# Mutating a nanobody against a Gfo/Idh/MocA family oxidoreductase

The target was a Gfo/Idh/MocA family oxidoreductase from Enterobacteriaceae.

Target sequence: MTLNIGVIGTGAIGREHIRRITNNLSGAKIVAVTDVNAEAAKAAVDNYNLDAQVFPDDKTLIESGGVDAILVTSWGPAHQQSVMAGIKAGKYVFCEKPLATTAQGCME

Starting nanobody, numbered sequentially: QVQLQESGGGLVQAGGSLRLSCAASGSVSSSYTMTWYRQAPGKQREWVATMLKRGRLFYASSVEGRFTLSRDNAKNTVYLQMNSLKPEDTAVYYCNLKQGARTYWGQGTQVTVSS

This is the structural model for those sequences.
Amino acid sequence: MTLNIGVIGTGAIGREHIRRITNNLSGAKIVAVTDVNAEAAKAAVDNYNLDAQVFPDDKTLIESGGVDAILVTSWGPAHQQSVMAGIKAGKYVFCEKPLATTAQGCME
Amino acid sequence: QVQLQESGGGLVQAGGSLRLSCAASGSVSSSYTMTWYRQAPGKQREWVATMLKRGRLFYASSVEGRFTLSRDNAKNTVYLQMNSLKPEDTAVYYCNLKQGARTYWGQGTQVTVSS
Repeated sequence: MTLNIGVIGTGAIGREHIRRITNNLSGAKIVAVTDVNAEAAKAAVDNYNLDAQVFPDDKTLIESGGVDAILVTSWGPAHQQSVMAGIKAGKYVFCEKPLATTAQGCME
Repeated sequence: QVQLQESGGGLVQAGGSLRLSCAASGSVSSSYTMTWYRQAPGKQREWVATMLKRGRLFYASSVEGRFTLSRDNAKNTVYLQMNSLKPEDTAVYYCNLKQGARTYWGQGTQVTVSS
């Protein structure tokens, strides 16, 4: 069974995770990306040749039935909002650092 | 080189249905992404729905549950079934095909939903 991952944030950290998942995992694939800068998200899809959709915002990506897990790679207020939305939507949530308010793990 | 032709647009009453087609011809591979966008007058083009290379489907929240993508691989055609249409769905609908590094656009088909 393949875990369908949505990536929120396509900066340097997000791109490193995209590279590792794409190259090193057989049970997971990136199917969705989003970034506040839509061109950055599009560039990530193109540069890594992903079979993935660029979403207009994190909420639409998080609530999509085609996404099983989200990877939150940004820091700041938007980071916490994405984590909480993922929990409310019943998704697995992965992030760089644990948030104090989340019960489901940010996995490191 | 790929050429795209949309069809199936028209005038329909709110609550009605239309099926759009995006037919691809030319050097079409077996592996492409097909995306529908729409643009209402005076607004920016917005994403509607995507069929990824392996057939995974994603929809914008404004159309999810009402619009359905399907594909006829023998005809290199992707369909957008639009049910429960609303006046807010009025726009020119464009199909977009991406294969490899190349992106192609159709000329668009007008959908008008009257109240």

However plausible they look, all the structures and binding effects here were computed, not measured.

## Trial 1: L to V at position 52, K to L at position 53

Changing L52 to V and K53 to L, both in CDR2, was predicted to weaken binding greatly. L52 had rested against target D51 and A52, and K53 against D51. The variant could not be placed reliably, so neither mutation could be singled out, and the starting nanobody remained the working design.

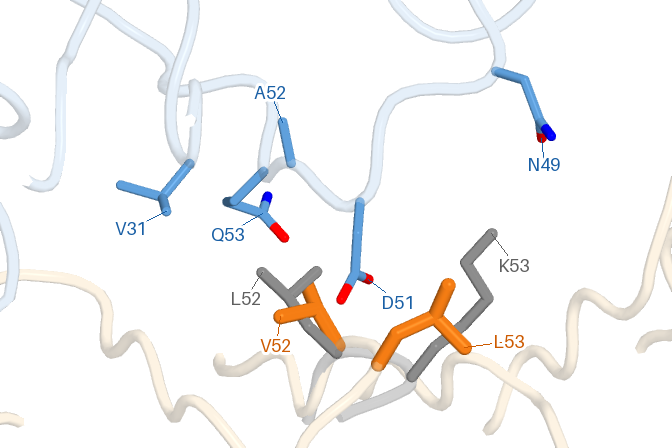
V52 and L53 laid onto the earlier pose near target D51 and A52, with old side chains gray, new ones orange and target residues blue. In every panel, a dashed line is a polar contact in that particular model; the discussion ignores those that don't recur across predictions.

## Trial 2: R to G at position 56

Computed binding went down when G replaced R56 in CDR2. The arginine had hydrogen-bonded to target N4 and leaned on V31. Glycine made no lasting contact, presumably because it had no side chain to span the gap.

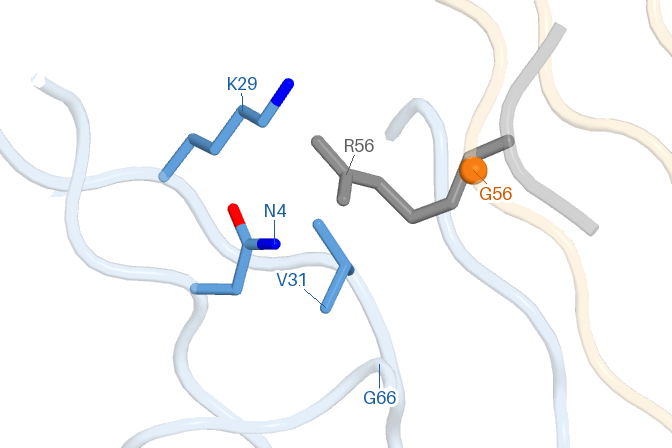
R to G at position 56, beside target N4, K29 and V31.

## Trial 3: F to Y at position 58

Y in place of F58 gave a far poorer predicted binder. This CDR2 ring had nestled among target V31, Q53, F55, S64, G66 and V67. No convincing complex emerged with tyrosine, perhaps because that partly hydrophobic patch could not accommodate the added hydroxyl.

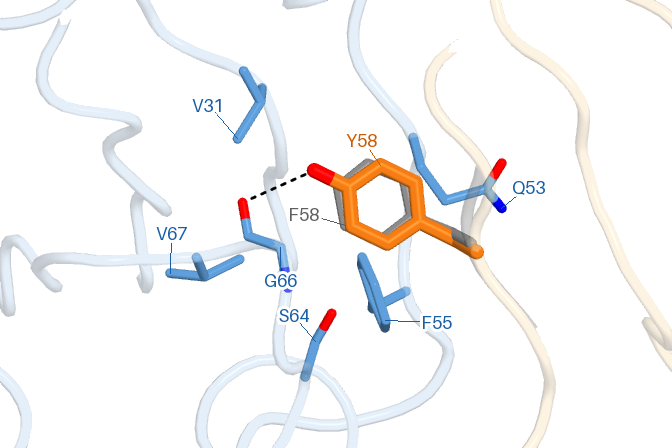
F to Y at position 58, among target V31, F55 and V67.

## Trial 4: T to V at position 33, F to N at position 58

Predicted affinity fell steeply with V for T33 and N for F58, and the binding orientation became uncertain. T33, in CDR1, had only grazed target D51. Trading the extensively packed F58 ring for a small polar amide was the likelier cause, though neither mutation was tested alone.

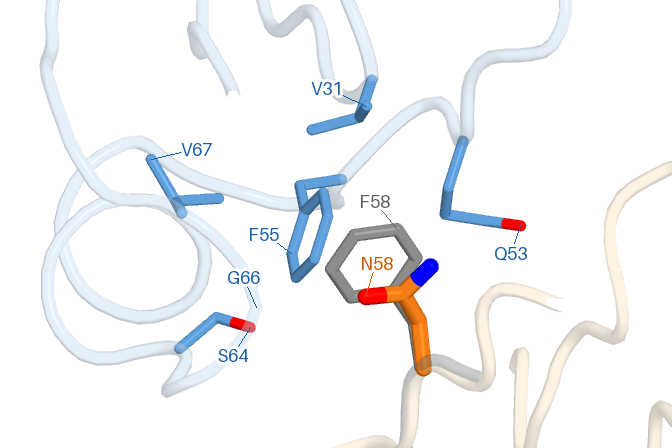
F to N at position 58, laid onto the earlier pose near target V31 and F55.

## Trial 5: S to T at position 29, L to N at position 52

With T for S29 and N for L52, computed binding went down sharply and no dependable complex was found. S29, in CDR1, had made no persistent contact. Suspicion therefore fell on losing the leucine's packing against target D51 and A52.

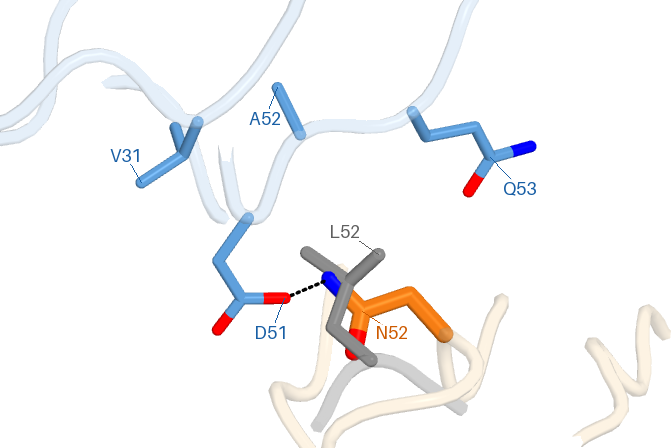
L to N at position 52, facing target D51 and A52.

## Trial 6: L to V at position 52

On its own, V for L52 made a much poorer predicted binder, with no settled position on the target. Valine is hydrophobic too, but shorter and branched nearer the backbone, so it may have failed to reach target D51 and A52. This mutation alone could have accounted for trial 1.

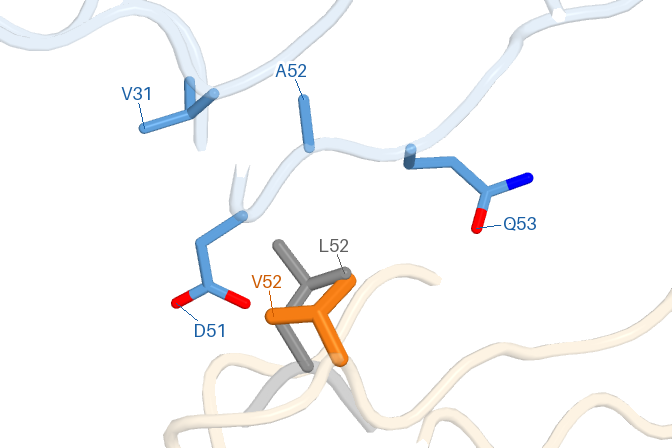
L to V at position 52, near target V31, D51 and A52.

## Trial 7: K to R at position 53

Predicted affinity rose when R replaced K53. Arginine kept the packing and backbone hydrogen bond with target D51 and added a hydrogen bond to the backbone of target N49. Its guanidinium group probably helped by offering more reach and more donors at the same charge. R53 entered the working design.

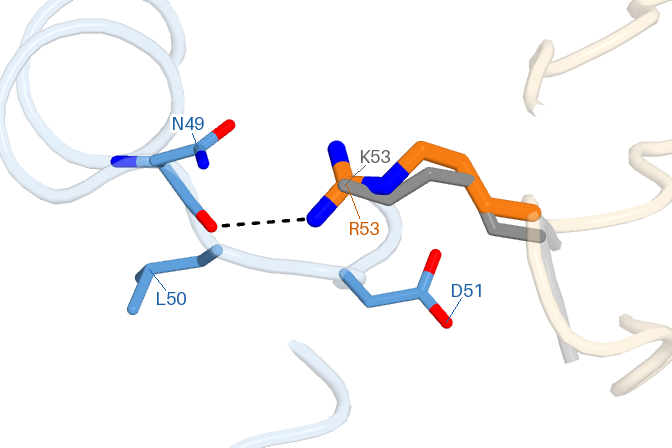
K to R at position 53, beside target N49 and D51.

## Trial 8: T to I at position 50

Substituting I for T50 in CDR2 was predicted to weaken binding severely. Threonine had both touched and hydrogen-bonded to target Q53. Isoleucine is bulkier and lacks the hydroxyl, either of which might explain why the variant had no well-defined placement.

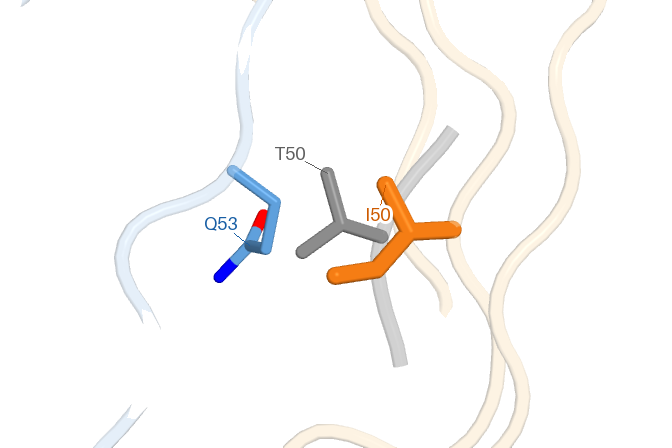
T to I at position 50, opposite target Q53.

## Trial 9: T to A at position 50, R to Y at position 53

Combining A for T50 with Y for R53 sent computed binding far down, leaving no trustworthy structure. Alanine lacked the hydroxyl for bonding to target Q53, and tyrosine displaced the arginine that had reached target N49. Either loss could have mattered.

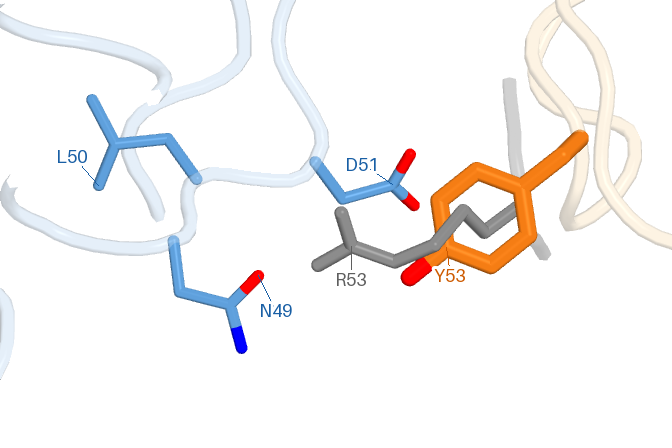
R to Y at position 53, near target N49, L50 and D51.

## Trial 10: F to H at position 58

The variant with H for F58 was a poorer predicted binder. Histidine still lay against target V31, Q53, F55 and G66, and gained a hydrogen bond to the V31 backbone, but lost S64. Binder R56 also no longer sat near the like charge of target K29. Those apparent benefits seemingly did not offset a smaller, more polar ring.

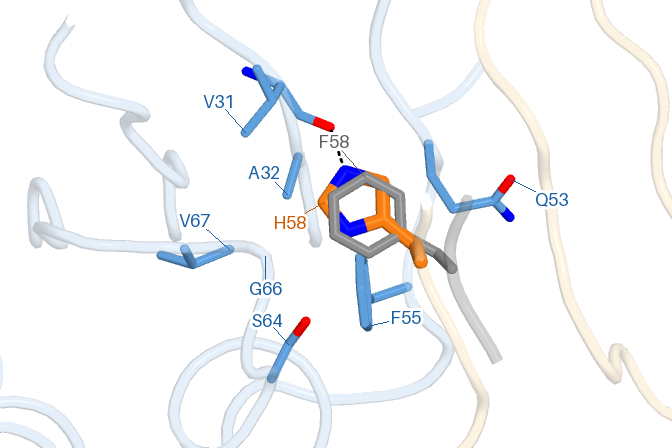
F to H at position 58, among target V31, F55 and S64.

## Trial 11: L to M at position 52, R to Y at position 56

M for L52 together with Y for R56 brought a large fall in predicted affinity. The old residues had engaged target D51 and A52, and N4 and V31, respectively. The new complex was too uncertain for its contacts to explain the result.

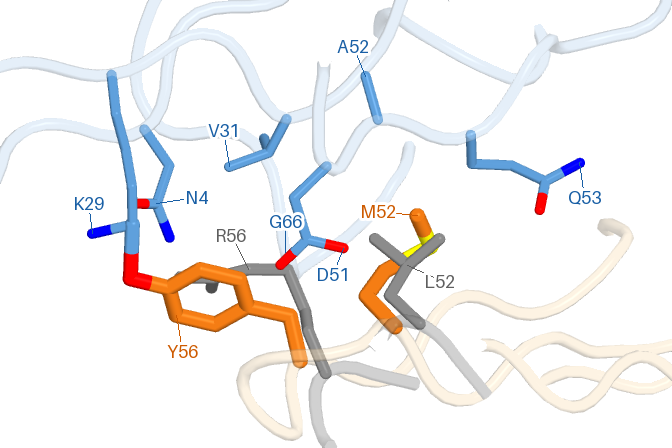
L to M at position 52 and R to Y at position 56, near target N4, V31 and D51.

## Trial 12: T to H at position 50

Computed binding dropped heavily with H for T50, again without a credible complex. Histidine can form hydrogen bonds, so polarity alone seemed insufficient. Pairing with target Q53 probably depended on threonine's small size and the position of its hydroxyl.

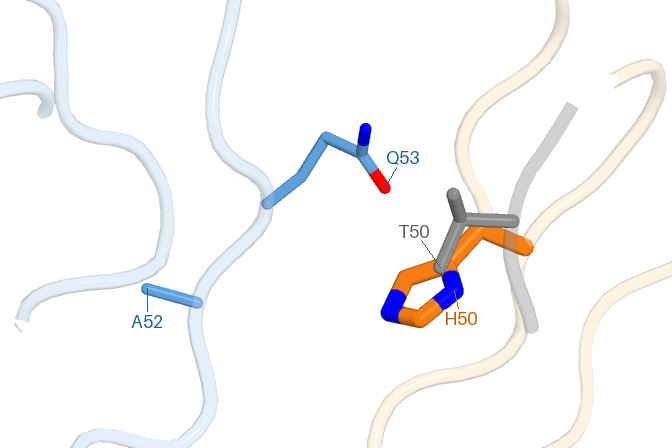
T to H at position 50, beside target A52 and Q53.

## Trial 13: R to H at position 56, F to L at position 58

Introducing H for R56 and L for F58 was predicted to strengthen binding greatly. H56 gave up the hydrogen bond to target N4 but fitted against N4, K29, V31 and G66, bonding to the G66 backbone. Being mostly neutral, it probably also relieved repulsion from target K29. L58 stayed on target Q53, F55 and G66 while letting go of V31 and S64.

Elsewhere, binder L52 gained target V31, and framework W47 exchanged target P56 for T60 and S64. K98 in CDR3 lost its salt bridge to target D46. The nanobody appeared to have reseated itself, and neither mutation could take sole credit. Both joined the working design.

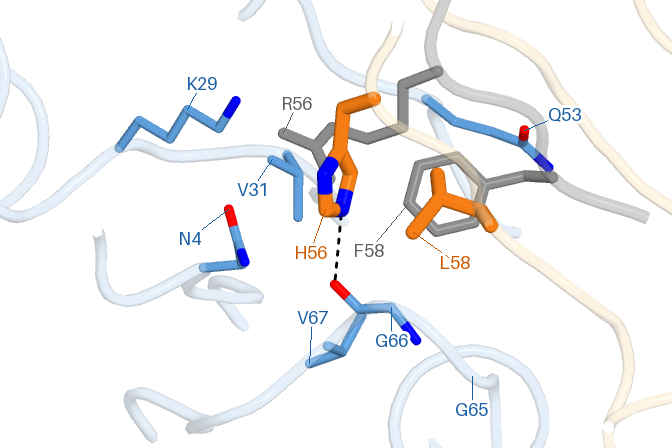
R to H at position 56 and F to L at position 58, near target K29, Q53 and G66.

## Trial 14: L to M at position 52, R to N at position 53

Pairing M for L52 with N for R53 produced a far poorer predicted binder. Methionine touched target Q53 instead of V31. In the working design, R53 now formed a salt bridge with target D51 rather than bonding to N49. Asparagine lost that bridge and the packing, keeping only the backbone hydrogen bond. Both mutations may have contributed.

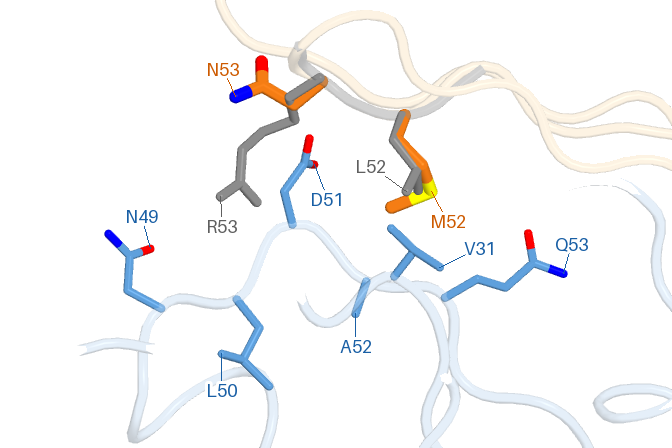
L to M at position 52 and R to N at position 53, near target V31, D51 and Q53.

## Trial 15: R to V at position 53

Predicted affinity fell sharply when V replaced R53, and no clear binding mode remained. A short, uncharged side chain could not pair with the carboxylate of target D51, which plausibly explained the loss.

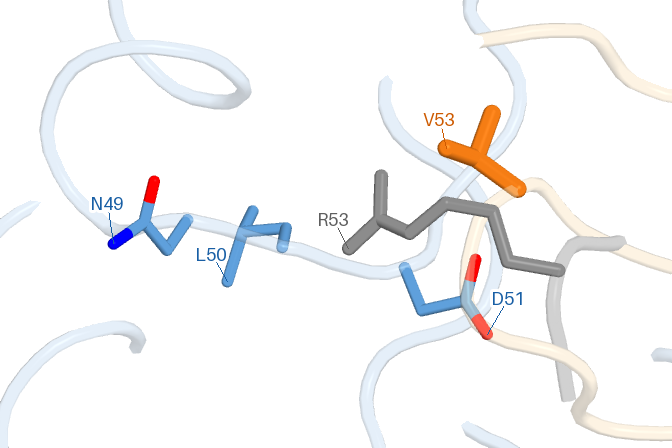
R to V at position 53, facing target N49 and D51.

## Trial 16: R to Y at position 53

Exchanging R53 for Y was predicted to weaken binding greatly. Tyrosine preserved the backbone hydrogen bond and packing with target D51, but not the salt bridge. Binder W47 also lost target Q53, and binder H56 lost target K29. Bulk was apparently no substitute for charge.

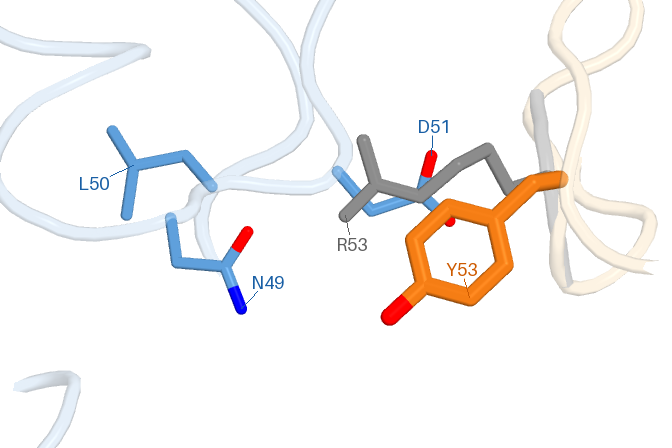
R to Y at position 53, alongside target N49, L50 and D51.

## The final design and what the target wants

The best predicted binder came from trial 13 and carried K to R at position 53, R to H at position 56 and F to L at position 58.

Final sequence: QVQLQESGGGLVQAGGSLRLSCAASGSVSSSYTMTWYRQAPGKQREWVATMLRRGHLLYASSVEGRFTLSRDNAKNTVYLQMNSLKPEDTAVYYCNLKQGARTYWGQGTQVTVSS

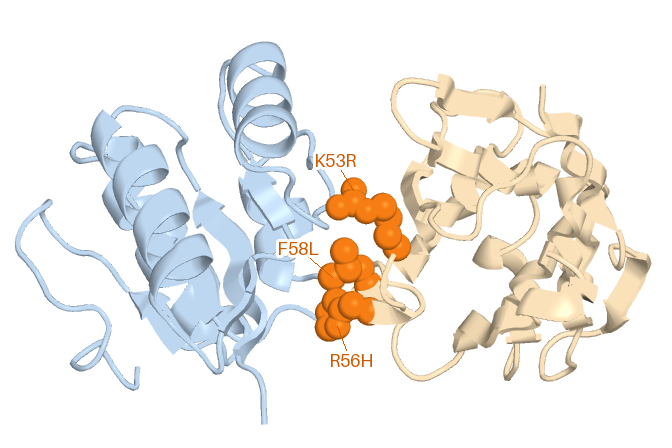
The whole final complex, with the target pale blue, the binder pale orange and side chains that differ from the start as orange spheres.

The predictions favored an interface carried by CDR2, with framework W47 alongside. They preferred a small hydroxyl-bearing T50 against target Q53, leucine's particular shape at 52 against target V31, D51 and A52, and a long, positive R53 at target D51. They also favored compact, hydrogen-bonding H56 together with nonpolar L58 around target G66. Backbone hydrogen bonds tied binder R53 and R54 to target D51, and binder Y59 to target G65.

On the binder, the predictions argued against larger side chains at 50, shortening 52, removing the charge at 53, glycine at 56 and more polar rings at 58. Even mild-looking mutations, such as L to V at position 52 or F to Y at position 58, carried large predicted costs.